The target is an acyl carrier protein from Actinomycetes: MSTEVVVEVVAQLLDVDEEELTAQRPLAAIAGWDSVNSLRVLVYLERELNVSLDYERFVAAQTVGDLAAITADAQRAGARP

The starting antibody Fv, with VH and VL each numbered sequentially: VH: QVQLQQSGPRLVRPSQTLSLTCAISGDSISSSGIAWSWIRQSPSRGLEWLGRTRVGSSPRNYYAVSVKSRITVNPDTSRNQFTLQLNSVTPEDTALYYCARAPLRFSKGSAIDYWGQGTLVTVSS VL: QSALTQPASVSGSPGQSITISCTGTSSDIGLFEFLSWYQQHPDKAPKVLLYDVSKRPSGVSSRFSGSKSGNTASLTISGLQAEDQADYHCSSGPLISGYVFGGGTKLTVL

Predicted structure:
């Protein structure tokens, strides 16, 4: 659920194949993962899921699985306008 | 060259299901990074995106909140087409319905690049 | 998501330049480049005019240009011609939840 949405967002924004985005995939290994695109991923996830993500955890994330966990935690805490 | 050809009934009774079909030529419904949408247009609400499907290794459908409880979009890969079903229609569902194609990837742009010809569906007793 | 706001109508004379606005939120317009414009003549499907704020597809006249400032995008038509009389729609496309459209603007060429 959260993992699938995160994978779709990253794949669409960075133009990479979803099959390459396993939970263990290091974010730094993804083509195009940089400070600008990581913030776009953050903002897009917040908009699409109507949640607020923990920014400090987000910037510390190292894998796709870390992003999925952050997203899942935010969805359990509830949507924000 | 991509073409989207629509078919389906133009008059539907209230409480029934509106069903439309979009046949694709010049592209495959299974094309990677492509979403296939239904959009409608009425004088009172303008253009409204209703929902989309994508096919492939990670198939997924998304629907607009306003119709989410009543809508289904189904791909048919064997016929290279996709359908709209909108249940429990009312006269407020009277509109010009379009099928549409759009890329999903940022590098391919954000526009809906191909539209069907449109089908005016009237919901009336 | 909130609808994008466009003026209901604008008019201009042949040869003039006109601008059509499209206002939304920061998440619809300001922060992203996912804004498109469509031209729709009577009894025809919409046709993409601009995408990614200002990019023109092949075959679209350079008289059509786009820009944005803050949460407002603008379509500018220079050298207005009679064939430009049409409805114009803006849209913002989230990648996975589809598109939000403006209410449309009827352009009359006088």

Every structure and outcome below is predicted by a structural model, and none has been verified by experiment.

## Candidate 1: VL 28, 94 and 96

VL D28 forms a salt bridge with target R47, VL P94 rests on target Y44 and R47, and VL I96 lies against target E8, V9 and E48. What do VL D28->E, P94->Q and I96->L do together?

The modelled interface deteriorates, so the starting Fv remains the working design. VL Q94 hydrogen-bonds to R47 and VL L96 also reaches target V5, but VL E28 only grazes R47. The lost salt bridge may be the cost, though no substitution is isolated.

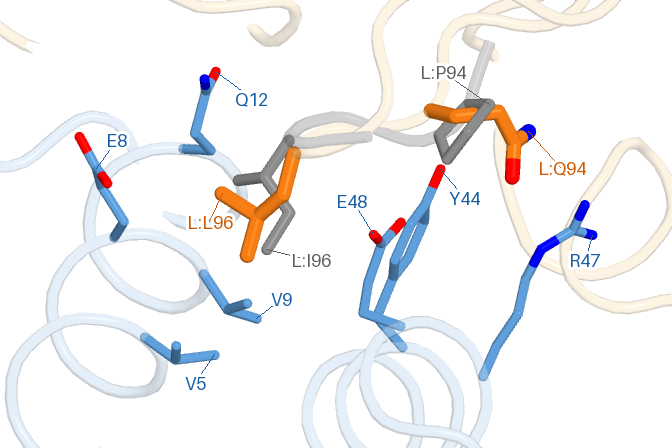
VL I96->L and P94->Q near target V5, Y44 and R47, with old side chains gray, new ones orange and target residues blue. These views use one predicted model apiece and draw its polar contacts as dashes; the text goes by what most predictions agree on, which may be fewer bonds.

## Candidate 2: VH 54, VL 94 and 96

VH R54 pairs with target E18, while VL P94 and I96 cover the patch around target Y44 and V9. How does the design respond to VH R54->T with VL P94->V and I96->P?

The predicted loss is large, and the substitutions are dropped. The model finds no reliable placement for the antibody, so new contacts cannot be read. Removing a positive charge from an acidic surface is one plausible cause.

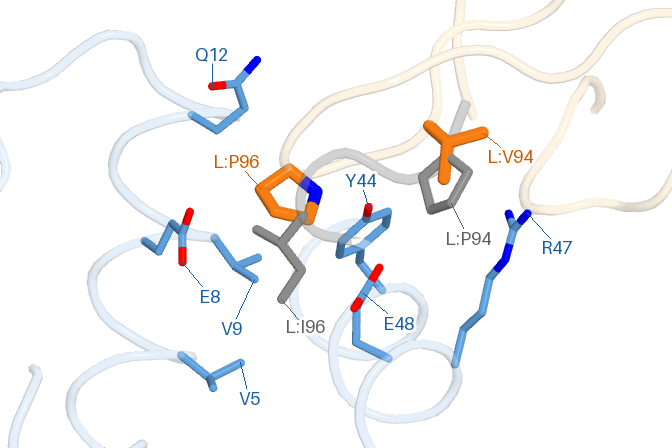
VL I96->P and P94->V, with target V9, Y44, R47 and E48.

## Candidate 3: VL 94

What if VL P94->R alone replaces the proline lying on target Y44 and R47?

Computed binding is essentially unchanged, and the starting design stays. VL R94 lies along R47, where the contact may offset repulsion between like charges.

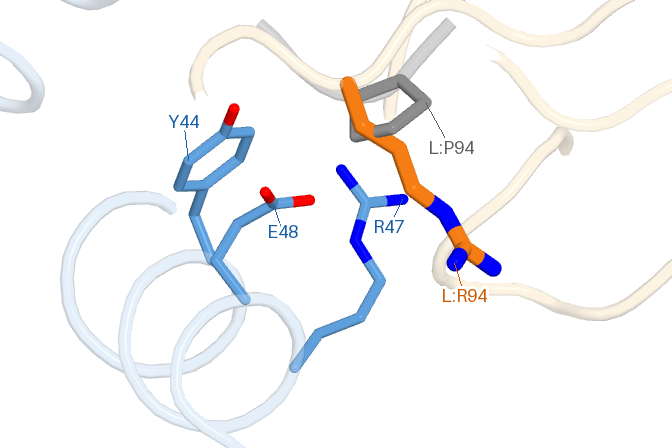
VL P94->R beside target Y44, R47 and E48.

## Candidate 4: VH 58, VL 94 and 96

VH S58 hardly reaches target E18. What happens when VH S58->R joins VL P94->R, at target Y44 and R47, and VL I96->P, at target E8, V9 and E48?

This candidate outperforms the start in silico and becomes the working design. VH R58 forms a salt bridge with E18, and VL R94 again lies along R47. VL P96 keeps the isoleucine's partners and adds target V5 and a backbone hydrogen bond to target Q12, although VL S97 loses its bonds to E48. Either the new charge pair or the proline's fit could explain the gain.

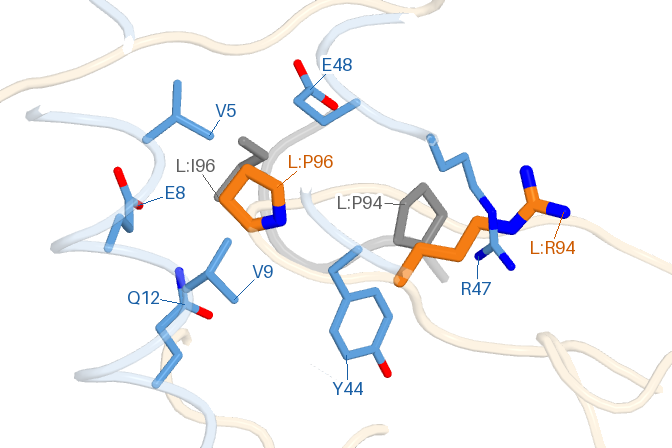
VL I96->P and P94->R among target V5, V9, Q12 and R47.

## Candidate 5: VL 95

VL L95 nestles against target V9, Q12, L13 and Y44. What is the effect of VL L95->V?

The predicted effect is negative, and leucine stays. Valine keeps the other partners but loses L13, suggesting that this largely hydrophobic patch needs leucine's reach.

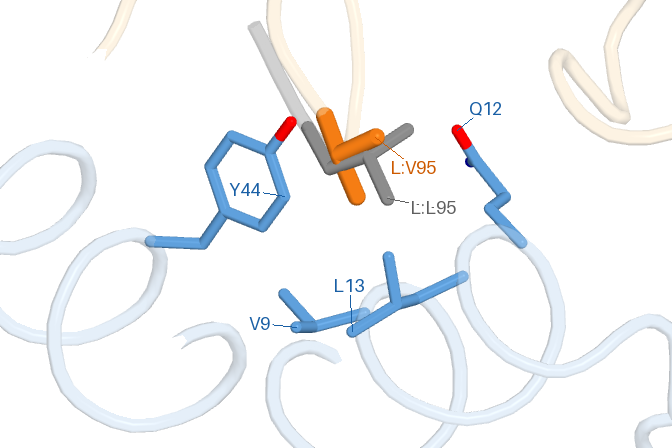
VL L95->V against target V9, Q12, L13 and Y44.

## Candidate 6: VL 93

VL G93 only brushes target Y44. What follows from VL G93->P?

Computed binding goes up, and the proline is carried forward. It too only brushes Y44. Elsewhere, VH F106 gains a backbone hydrogen bond with target Q12, while some other contacts disappear. The contacts offer no clear explanation, but proline may stiffen CDR-L3 in a useful shape.

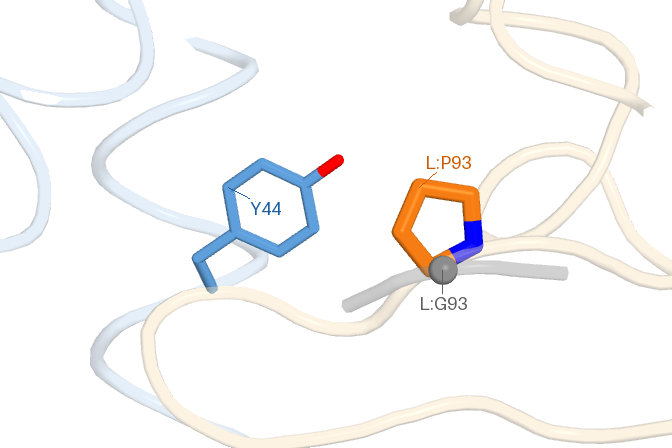
VL G93->P next to target Y44.

## Candidate 7: VL 27 and 31

VL S27 hydrogen-bonds to target R47, and VL L31 covers target L39 and R40, with a backbone bond to R40. How do VL S27->W and L31->Y fare?

They underperform badly in silico and are discarded. No dependable pose emerges. The aromatic rings may crowd CDR-L1 against the target helix, but their effects cannot be separated here.

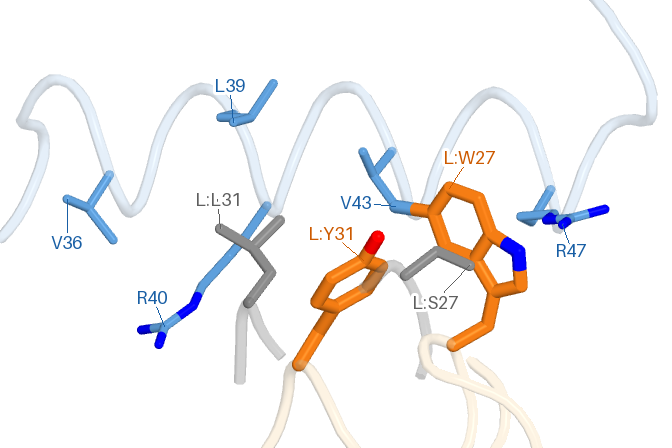
VL S27->W and L31->Y, with target L39, R40, V43 and R47.

## Candidate 8: VL 34 and 95

VL F34 touches target L13, and VL L95 touches target Q12, L13 and Y44. What comes of pairing VL F34->A with L95->F?

The modelled interface deteriorates sharply, so neither is kept. VL F95 retains leucine's partners, but VL A34 makes no lasting contact, and CDR-L1 loses some packing on target R40 and V43. Probably a ring at 95 cannot replace the one at 34, and it may also displace its neighbours.

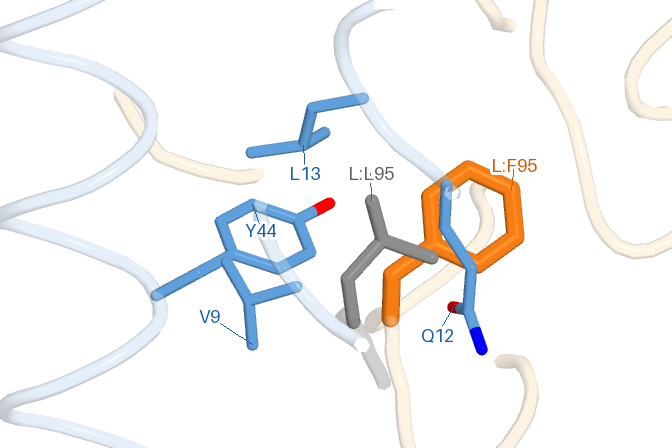
VL L95->F facing target Q12, L13 and Y44.

## Candidate 9: VH 105

VH R105 lies over target D15 and V16 and forms salt bridges with D15 and D17. What does VH R105->D do?

Computed binding drops steeply, and arginine stays. The model cannot settle on a pose. The substitution removes the salt bridges and presents an acid to an acidic loop, so repulsion is a likely cause.

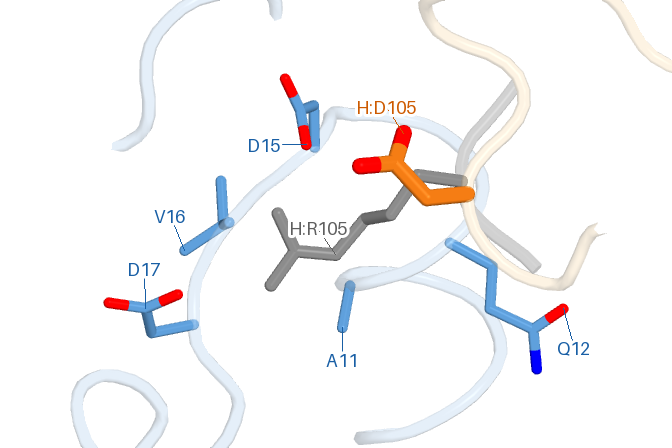
VH R105->D laid onto the earlier design's pose, near target D15, V16 and D17.

## Candidate 10: VH 60, VL 31 and 96

VH R60 forms salt bridges with target E4 and E8, VL L31 covers target L39 and R40, and VL P96 sits on target V5, V9 and E48. What results from VH R60->K with VL L31->A and P96->N?

A large predicted loss rules the set out. VH K60 pairs only with E4, VL A31 keeps just the backbone bond to R40, and VL N96 trades its packing for a hydrogen bond to E8. Each site gives up close contact, so all may contribute.

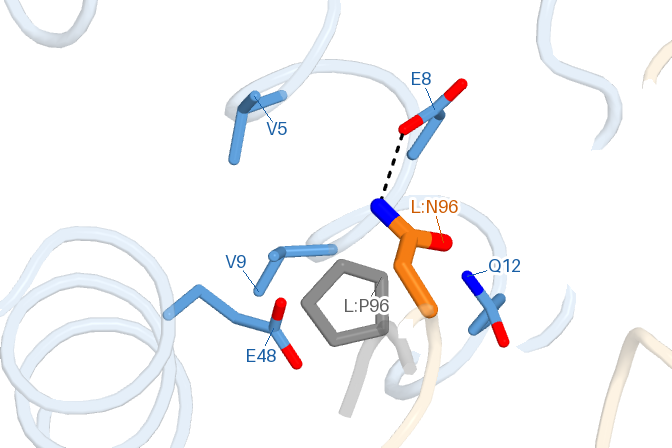
VL P96->N among target V5, E8, V9 and E48.

## Candidate 11: VH 58

VH R58 holds a salt bridge with target E18. What happens on reverting it with VH R58->S?

The predicted effect is neutral, and the working design keeps arginine. Serine scarcely reaches E18, so this bridge seems dispensable. With candidate 3, that points indirectly to VL P96 as the useful part of candidate 4.

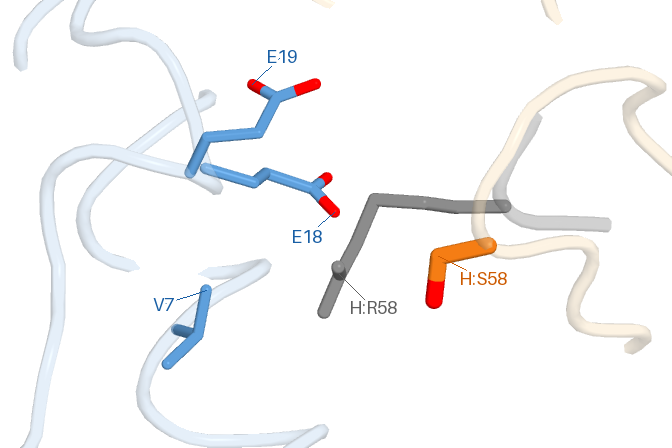
VH R58->S near target E18 and E19.

## Candidate 12: VL 27

VL S27 makes backbone and side-chain hydrogen bonds with target R47. How does VL S27->W behave on its own?

It underperforms by a wide margin in silico, and serine stays. Again there is no trustworthy pose. Tryptophan alone is enough for a loss like that of candidate 7, perhaps because it cannot fit where serine's small hydroxyl meets R47.

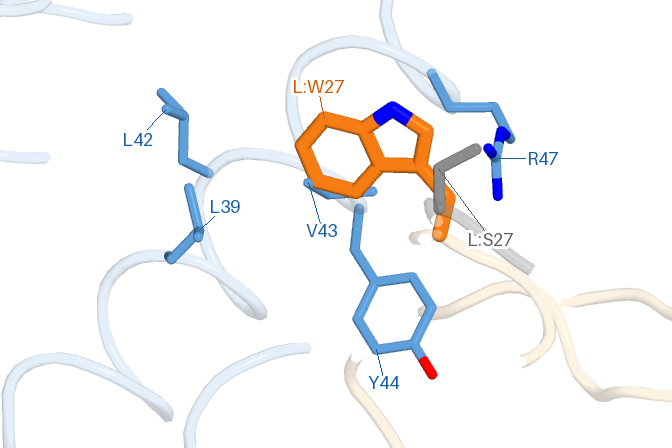
VL S27->W laid onto the earlier design's pose, beside target V43 and R47.

## Candidate 13: VH 60, VL 28 and 97

VH R60 pairs with target E4 and E8, VL D28 pairs with target R47, and VL S97 hydrogen-bonds to target E48 in the working design. What do VH R60->P, VL D28->R and VL S97->T bring?

The predicted effect is strongly negative, and none is retained. The pose is too uncertain to show contacts. Deleting one complementary charge and reversing another probably matters more than the modest change to threonine.

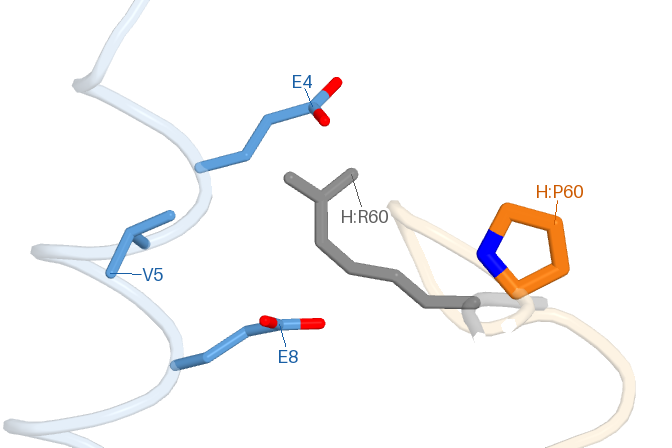
VH R60->P laid onto the earlier design's pose, with target E4, V5 and E8.

## Candidate 14: VL 32, 93 and 97

VL F32 leans on target R40, V43 and Y44, VL P93 skims Y44, and VL S97 bonds to target E48. Where do VL F32->M, P93->M and S97->N lead?

Computed binding holds about level, and the working design stands. VL M32 covers the same residues as the ring, while VL M93 and N97 make only glancing contact. VL E33 gains a salt bridge with R40. A flexible hydrophobic group may suffice at 32, though gains and losses could be cancelling.

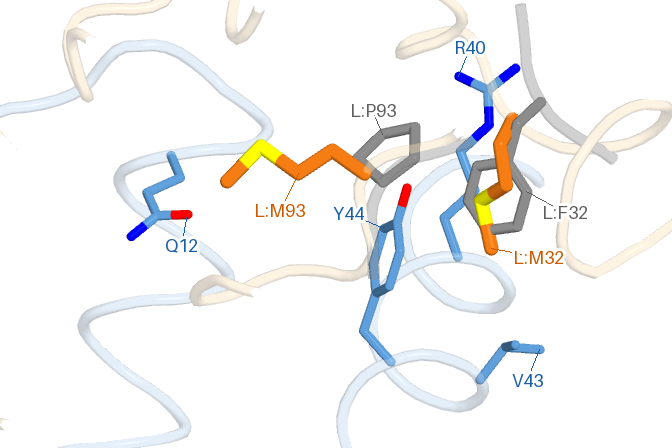
VL F32->M and P93->M near target Q12, R40, V43 and Y44.

## Candidate 15: VL 93

VL P93 has only marginal contact with target Y44. What is the effect of VL P93->F?

The predicted loss is large, so proline remains. The antibody has no well-defined placement. Since methionine is tolerated in candidate 14, albeit with other substitutions, the trouble may be the ring's rigid bulk distorting the loop.

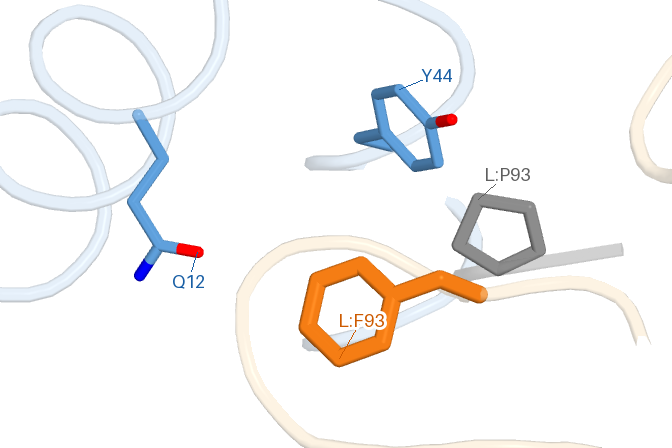
VL P93->F, with target Q12 and Y44.

## Candidate 16: VH 105 and 107, VL 31

VH R105 pairs with target D15 and D17, VH S107 hydrogen-bonds to D15, and VL L31 rests on target L39 and R40. How do VH R105->Y, VH S107->H and VL L31->E compare?

Computed binding goes far down, and all are set aside. No convincing pose is found. Losing the positive charge at the acidic loop would fit candidate 9, but the other substitutions may share the blame.

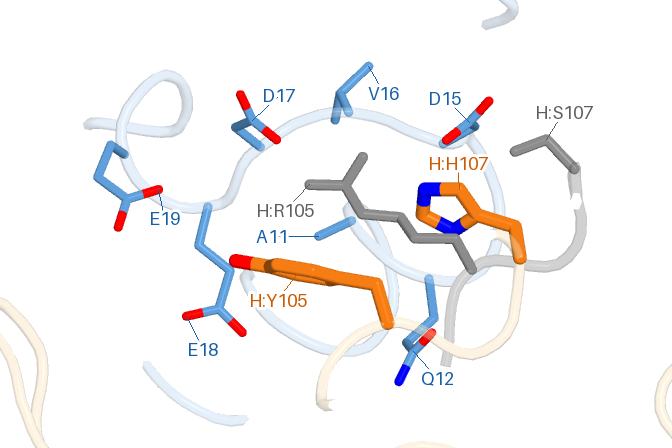
VH R105->Y and S107->H by target D15, V16 and D17.

## Candidate 17: VH 106

VH F106 meets target Q12 through a hydrogen bond between their backbones. What does VH F106->A change?

It brings a predicted gain and enters the working design. Alanine keeps the same bond, and no new contact explains the result. The ring may have been bulk that the loop had to accommodate for little return.

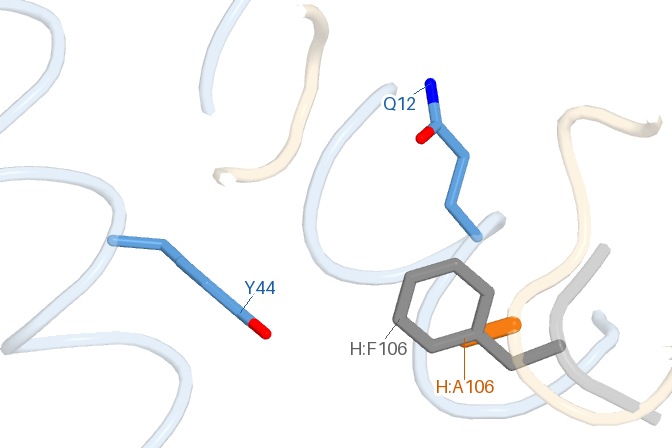
VH F106->A near target Q12 and Y44.

## Candidate 18: VH 33 and 110

Neither VH G33 nor VH S110 touches the target consistently. What happens with VH G33->N and S110->L?

The modelled interface improves, and both are adopted. Neither new residue makes steady contact, but VH R105 now presses against target A11 and VH A106 against target L13, while the salt bridge to target D17 is lost. One or both substitutions may act indirectly by repositioning CDR-H3.

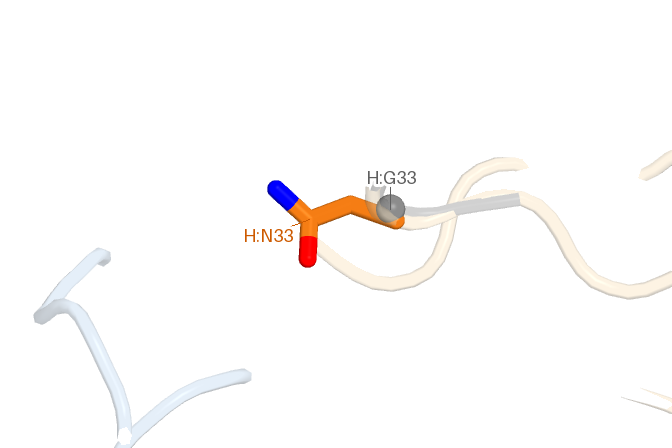
VH G33->N, with no target residue close enough to be drawn.

## The resulting design

Candidate 18 is the best overall, with a large predicted gain over the start. It carries VH G33->N, S58->R, F106->A and S110->L, and VL G93->P, P94->R and I96->P.

Its sequence: VH: QVQLQQSGPRLVRPSQTLSLTCAISGDSISSSNIAWSWIRQSPSRGLEWLGRTRVGSRPRNYYAVSVKSRITVNPDTSRNQFTLQLNSVTPEDTALYYCARAPLRASKGLAIDYWGQGTLVTVSS VL: QSALTQPASVSGSPGQSITISCTGTSSDIGLFEFLSWYQQHPDKAPKVLLYDVSKRPSGVSSRFSGSKSGNTASLTISGLQAEDQADYHCSSPRLPSGYVFGGGTKLTVL

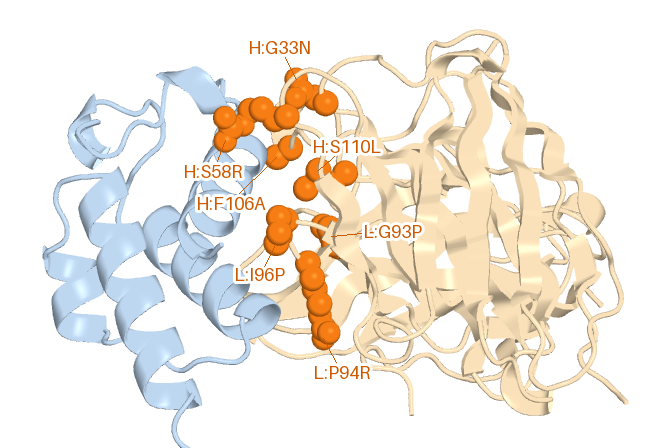
The whole final complex, with the target pale blue, the binder pale orange and side chains that differ from the start as orange spheres.

## What this target wants

The predictions favor positive VH side chains facing the target's acids: VH R60 at E4 and E8, VH R54 at E8 and E18, and VH R105 at D15, supported by the hydroxyl of VH S107. The evidence is most direct for VH R105, whereas VH R58 appears optional. At VH 106, which bonds to target Q12 through its backbone, alanine is preferred to phenylalanine.

On VL, they favor a small polar residue at 27 and aspartate at 28 for target R47. Hydrophobic side chains at VL 31, 32 and 34 cover target L39, V43, Y44 and L13. Leucine at VL 95 reaches L13 where valine falls short, and proline at VL 96 fits against target V5 and V9. Residues with little direct contact also count, as VL P93 and the pair VH N33 and L110 show, possibly by shaping the loops.

The predictions argue against an acid at VH 105, tryptophan at VL 27 and phenylalanine at VL 93. Less directly, the combined substitutions warn against removing the charge pairs at VH 54, VH 60 and VL 28, or trimming the hydrophobic side chains at VL 31 and 34.